# Swaps in an antibody Fv against a crystallin-domain protein

An arginine on a target strand, faced by three acidic antibody side chains, is the most distinctive residue of the starting site. The target is a beta/gamma crystallin 'Greek key' domain-containing protein from an Acidobacteriota bacterium. All structures are predicted, and every effect reflects a model's interface score rather than a measurement.

Target sequence: MDGGRQAKLSWKKVAFLLGAAVGLGFALPAHTPTSNQLYVYEHINYGGAYIRWDGIRDISDLRSYNTGALGTPNWNDRISSFKVGSDLKVIFYEHINYKGASWTVTGPASIPSLVPNGWNDRASSLRTVPK

Starting Fv: VH: EVQLQESGPSLVKPSQTLSLTCSVTGDSISKGEWSWIRKFPGNKLEYMGYIAVDGFTNYHPSLKSRISITRDTSKNQHYLQLSSVTTEDTATYYCANDEQYYWGEGTLVTVSA VL: DIVLTQSPATLSVTPGDSVSLSCRASQSLRSFLHWYQQKSHESPRLLIKYAKTLVSGIPSRFSGSGSGTDFTLSINSVETEDFGMYFCQQLARRPFTFGGGTKLEIK

Numbering is sequential along each chain. Binder residues are marked VH or VL, and all others belong to the target. Each round is built on and compared with the current lead, initially the starting Fv.

Round 1. The swaps are G to S at VH position 32 and R to Y at VL position 30. The glycine grazes W11, while the arginine forms a salt bridge with D87 and lies against the like-charged K131. The variant scores above the start and becomes the current lead. The pose shifts and VH loses packing against W11. VL Y30 rests against D87, P130 and K131 and hydrogen-bonds to the K131 backbone, while VH S32 has no lasting contact. Relief of charge repulsion may help, but neither swap is tested alone.

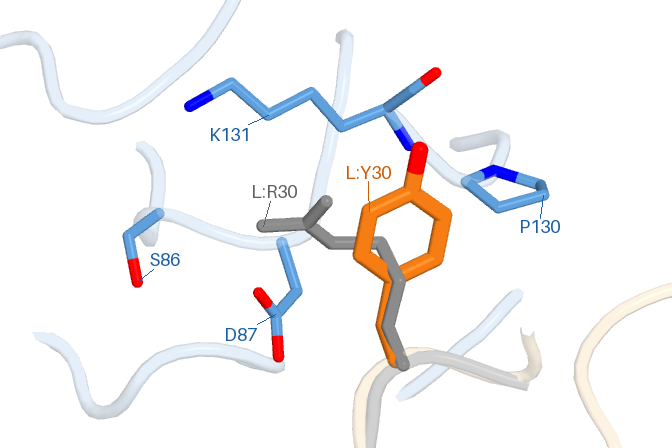
R to Y at VL position 30, with the old side chain gray, the new one orange, and target S86, D87, P130 and K131 blue. These views use one predicted model apiece and draw its polar contacts as dashes; only those that persist from model to model count as bonds in the text.

Round 2. F to Y at VL position 32 adds a hydroxyl to a ring nestled among N36, I56, D87, L88 and P130. Computed binding goes down sharply. The model finds no reliable pose, possibly because this partly hydrophobic pocket cannot accommodate the polar group.

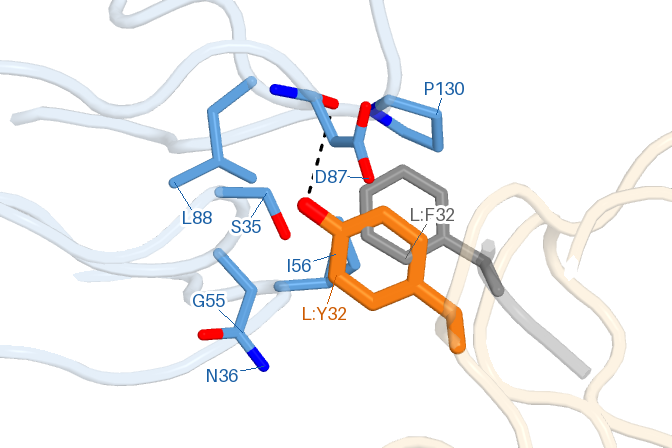
F to Y at VL position 32, with target N36, I56, D87, L88 and P130.

Round 3. E to D at VH positions 33 and 99 shortens two salt-bridge partners of R57, the second also close to the target's acidic D54. The score is about level, and the current lead stays. In a shifted pose, VH D33 only grazes R57 and VH D99 has no lasting contact. The contacts do not explain why losing both bridges costs so little.

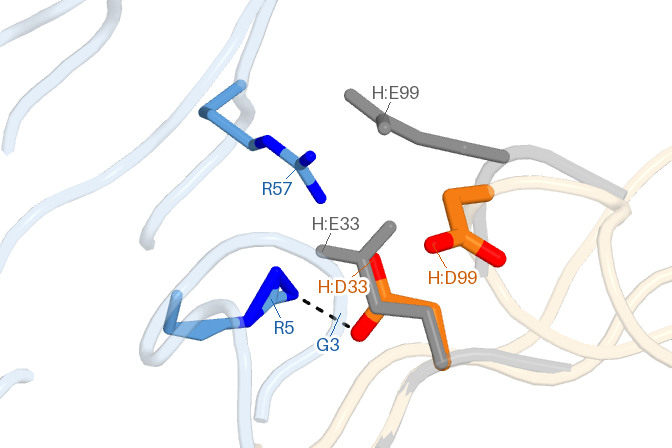
E to D at VH positions 33 and 99, with target G3, R5 and R57 and the old binder overlaid on the new pose.

Round 4. VH takes K to S at position 31, S to G at 32 and V to P at 53. The lysine grazes N66, the old serine has no regular partner, and the valine leans on Y65. The variant comes out behind in the prediction. VH P53 still meets Y65, but VH D54 no longer does, and the other two new residues hold no contact. Proline may distort the loop, though its share is uncertain.

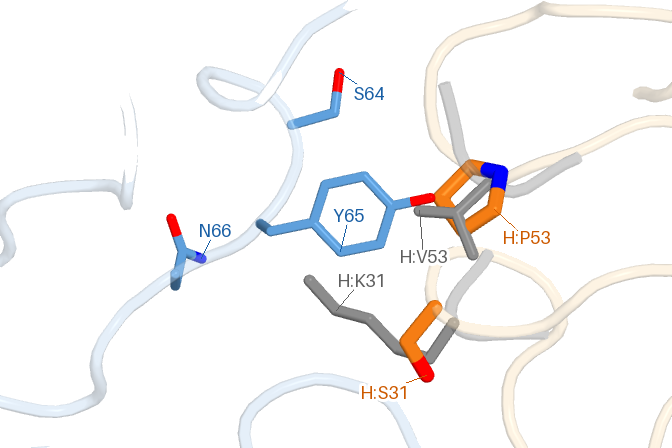
V to P at VH position 53 and K to S at VH position 31, with target S64, Y65 and N66.

Round 5. D to N at VH position 98 neutralizes a residue that forms a salt bridge with R57. The variant is inferior by the score. The pose shifts, the asparagine only brushes R57, and VL Y50 loses a hydrogen bond to the G55 backbone. The negative charge probably helps position the loop against the arginine.

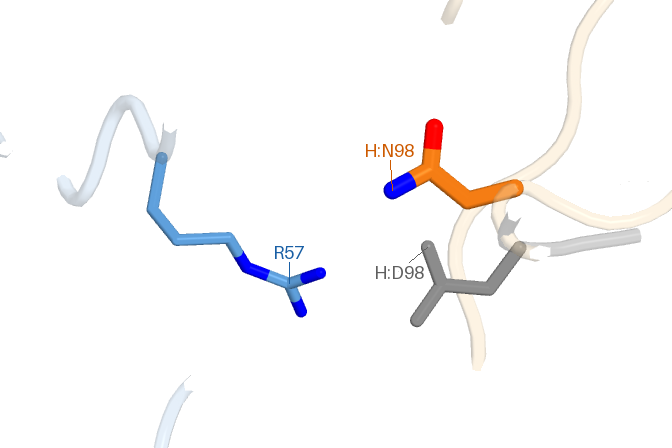
D to N at VH position 98, with target R57.

Round 6. D to K at VH position 54 accompanies Y to D at VL position 30 and F to Y at VL position 32. The aspartate hydrogen-bonds to S60 and the backbone of S60 and D61, the tyrosine covers D87, P130 and K131, and the phenylalanine occupies its pocket. The variant scores far below the current lead. No dependable pose emerges. The swap shared with round 2 could suffice to explain this, so the others cannot be judged.

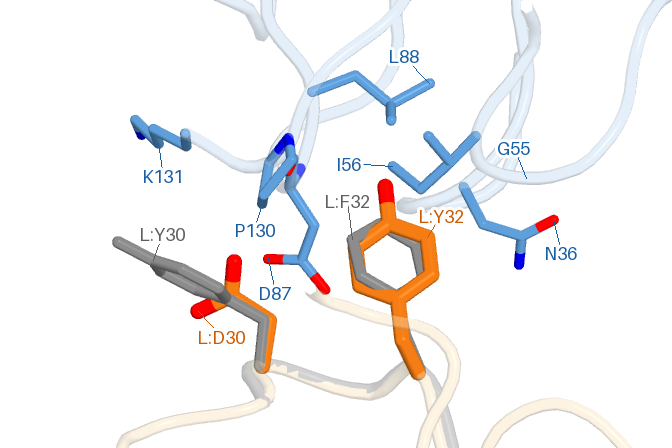
F to Y at VL position 32 and Y to D at VL position 30, overlaid on the earlier pose, with target N36, I56, D87, L88, P130 and K131.

Round 7. D to F at VH position 54 replaces the aspartate that bonds to S60 and D61 and touches Y65. By the model, the variant is far less likely to bind. The ring lies against D61 in a shifted pose without those hydrogen bonds, while VH V53 leaves Y65 and VH F56 leaves D58. This target loop appears to need a small hydrogen-bond acceptor.

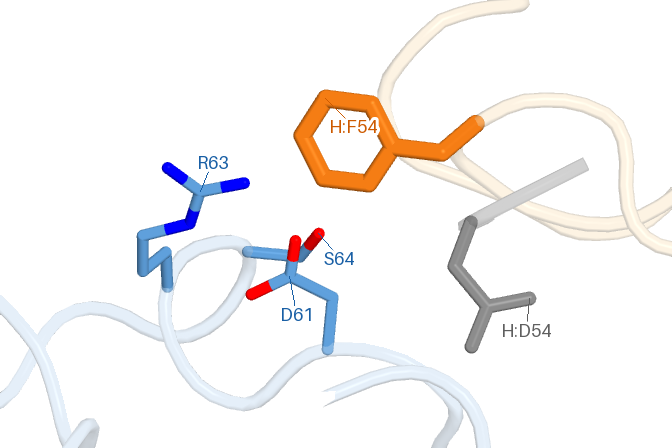
D to F at VH position 54, with target D61, R63 and S64 and the old binder overlaid on the new pose.

Round 8. VH takes K to R at position 31, E to D at 99 and Q to E at 100. The lysine grazes N66, the old glutamate pairs with R57 near target D54, and the glutamine has no lasting contact. Computed binding goes up, and all three swaps enter the current lead. VH D99 keeps the salt bridge without crowding target D54, and VH D98 trades its bridge for a backbone hydrogen bond to R57. The other two new residues have no regular partner. Reduced repulsion is a plausible cause, though the same shortening brings no net gain in the round 3 combination.

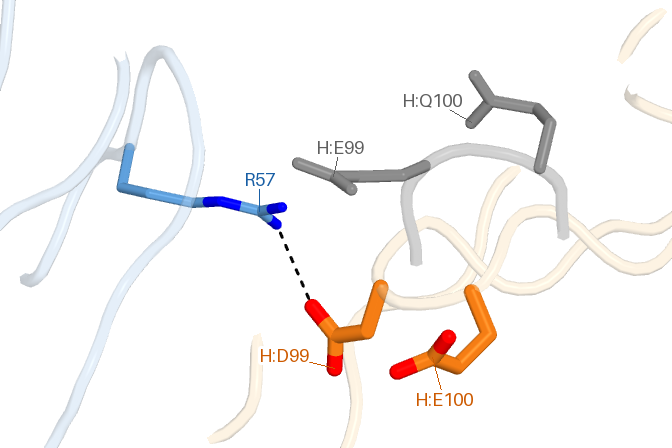
E to D at VH position 99 and Q to E at VH position 100, with target R57 and the old binder overlaid on the new pose.

Round 9. VL takes S to G at position 31 and F to S at 32. The old serine hydrogen-bonds to S35 and D87, and the phenylalanine fills the pocket at I56 and L88. The variant comes out far behind in the prediction. VL G31 only grazes D87, VL S32 holds no contact, and the shifted VL Y30 loses P130 and its bond to K131. The smaller residues probably leave this patch unanchored.

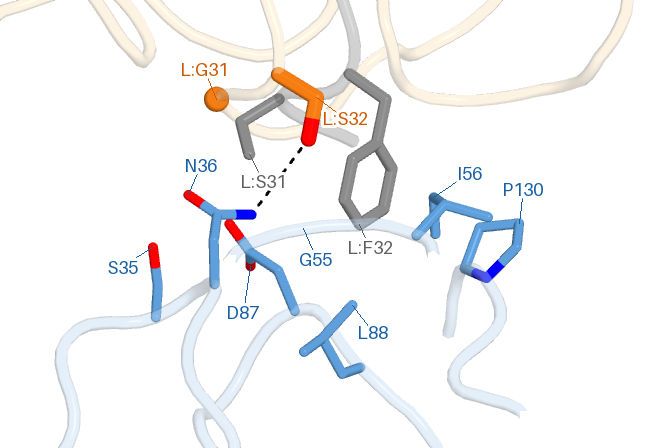
F to S at VL position 32 and S to G at VL position 31, with target S35, N36, I56, D87, L88 and P130.

Round 10. E to I at VH position 33 puts a hydrophobic side chain in place of a salt-bridge partner of R57. Computed binding goes down steeply. The isoleucine still touches R57, but VH D98 loses its backbone bond there. Since aspartate is tolerated in round 3, nearby negative charge may matter more than the bridge itself.

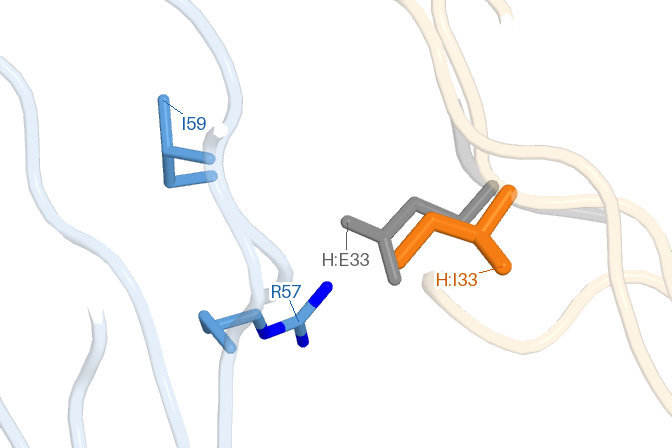
E to I at VH position 33, with target R57 and I59.

Round 11. The swaps are Y to R at VH position 50, which hydrogen-bonds to D58, and A to I at VL position 92, which grazes I56 and P130. The pair is far inferior by the score. VH R50 forms a salt bridge with D58 and VL I92 meets P130, but the pose shifts, separating VH F56 from D58 and Y98 and breaking the bond between VH D98 and R57. Either new side chain may be displacing its neighbors.

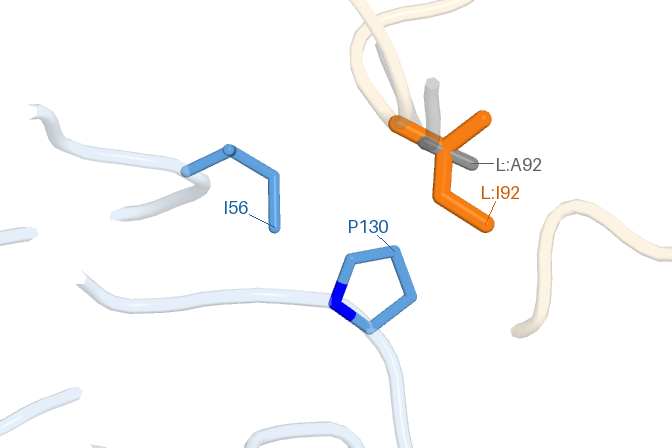
A to I at VL position 92, with target I56 and P130.

Round 12. VH takes E to Y at position 33, Y to R at 50 and D to L at 99. Both acids pair with R57, and the old tyrosine bonds to D58. The variant scores far below the current lead. It cannot be placed reliably, perhaps because R57 loses two countercharges, though no swap is isolated.

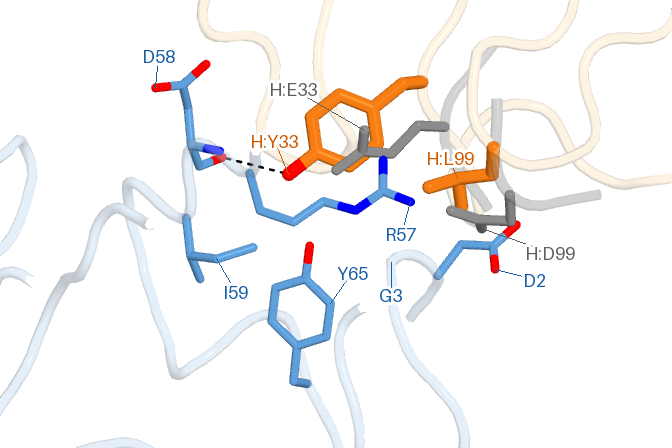
E to Y at VH position 33 and D to L at VH position 99, with target R57, D58, I59 and Y65.

Round 13. D to W at VH position 54 joins A to R at VL position 92. The aspartate bonds to S60 and D61, and the alanine brushes I56 and P130. By the model, this variant is much less likely to bind. Its pose is uncertain. Losing the aspartate's hydrogen bonds would fit round 7, but the arginine may also contribute.

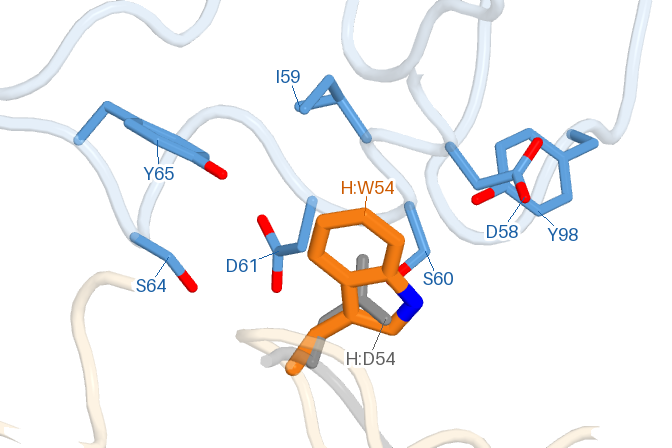
D to W at VH position 54, with target D58, S60, D61, S64, Y65 and Y98.

Round 14. R to V at VL position 93 shortens a side chain resting on P130. The score is essentially unchanged, and the swap is not kept. The valine has no lasting contact, VL S31 loses its backbone bond to D87, and VH V53 gains contact with S64. The arginine seems to contribute little.

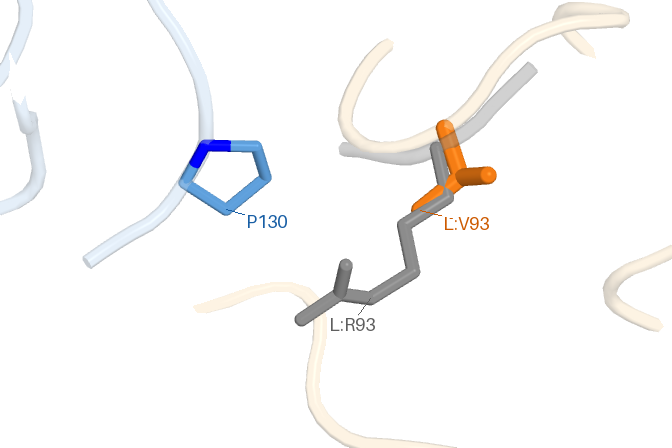
R to V at VL position 93, with target P130.

Round 15. The swaps are D to Y at VH position 54, D to E at VH position 98 and F to H at VL position 32. The old residues respectively bond to S60 and D61, make a backbone bond to R57, and fill the pocket at I56. The variant falls far behind in the prediction. No trustworthy pose results. Rounds 2 and 7 make VL position 32 and VH position 54 likely causes, while the glutamate's effect is unknown.

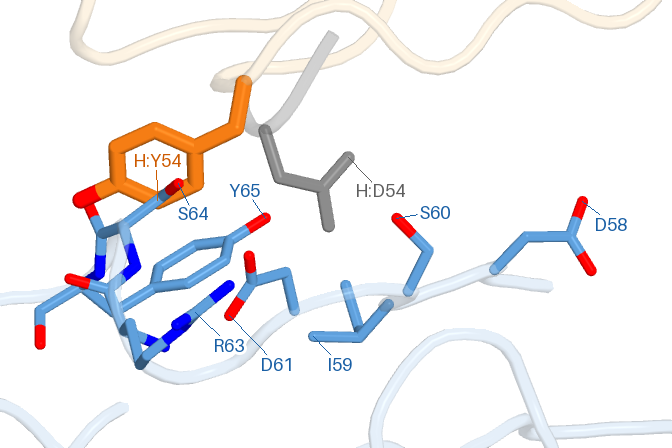
D to Y at VH position 54, overlaid on the earlier pose, with target D58, S60, D61, R63, S64 and Y65.

Round 16. R to Y at VL position 93 replaces the arginine resting on P130. The variant is superior by the score and becomes the current lead. The tyrosine also lies against P130, and its flat ring probably fits proline better than a flexible arginine or a short valine does.

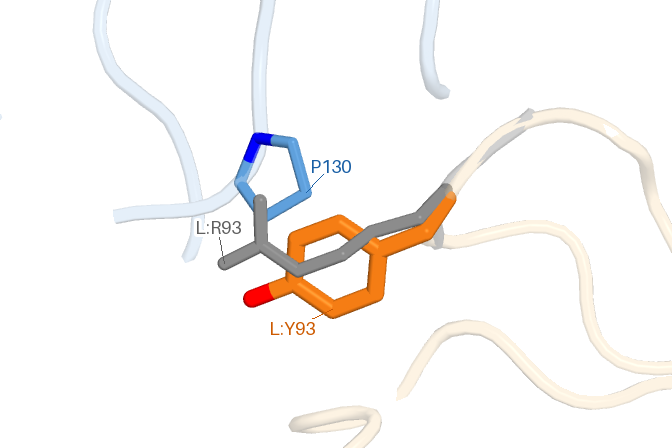
R to Y at VL position 93, with target P130.

The round 16 design is the best overall, scoring far above the start with a confidently predicted interface. It carries VH R31, VH S32, VH D99, VH E100, VL Y30 and VL Y93.

Final Fv: VH: EVQLQESGPSLVKPSQTLSLTCSVTGDSISRSEWSWIRKFPGNKLEYMGYIAVDGFTNYHPSLKSRISITRDTSKNQHYLQLSSVTTEDTATYYCANDDEYYWGEGTLVTVSA VL: DIVLTQSPATLSVTPGDSVSLSCRASQSLYSFLHWYQQKSHESPRLLIKYAKTLVSGIPSRFSGSGSGTDFTLSINSVETEDFGMYFCQQLAYRPFTFGGGTKLEIK

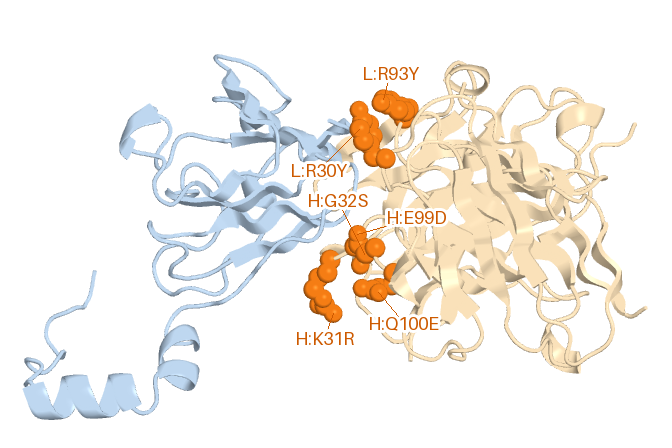
The final complex, with the target pale blue, the binder pale orange and side chains that differ from the start as orange spheres.

The predictions favor acidic residues around R57, at VH positions 33, 98 and 99, and a small hydrogen-bonding aspartate at VH position 54 for the loop at S60 and D61. They favor phenylalanine at VL position 32 for the pocket at I56 and L88, with tyrosines at VL positions 30 and 93 against P130, though only the latter is tested alone. In support, VL S31 bonds to S35 and D87, while VH Y50, VH F56 and VL R94 surround D58. The predictions argue against removing negative charge near R57, placing an aromatic ring at VH position 54, making VL position 32 smaller or more polar, and combining arginine at VH position 50 with a bulkier VL position 92.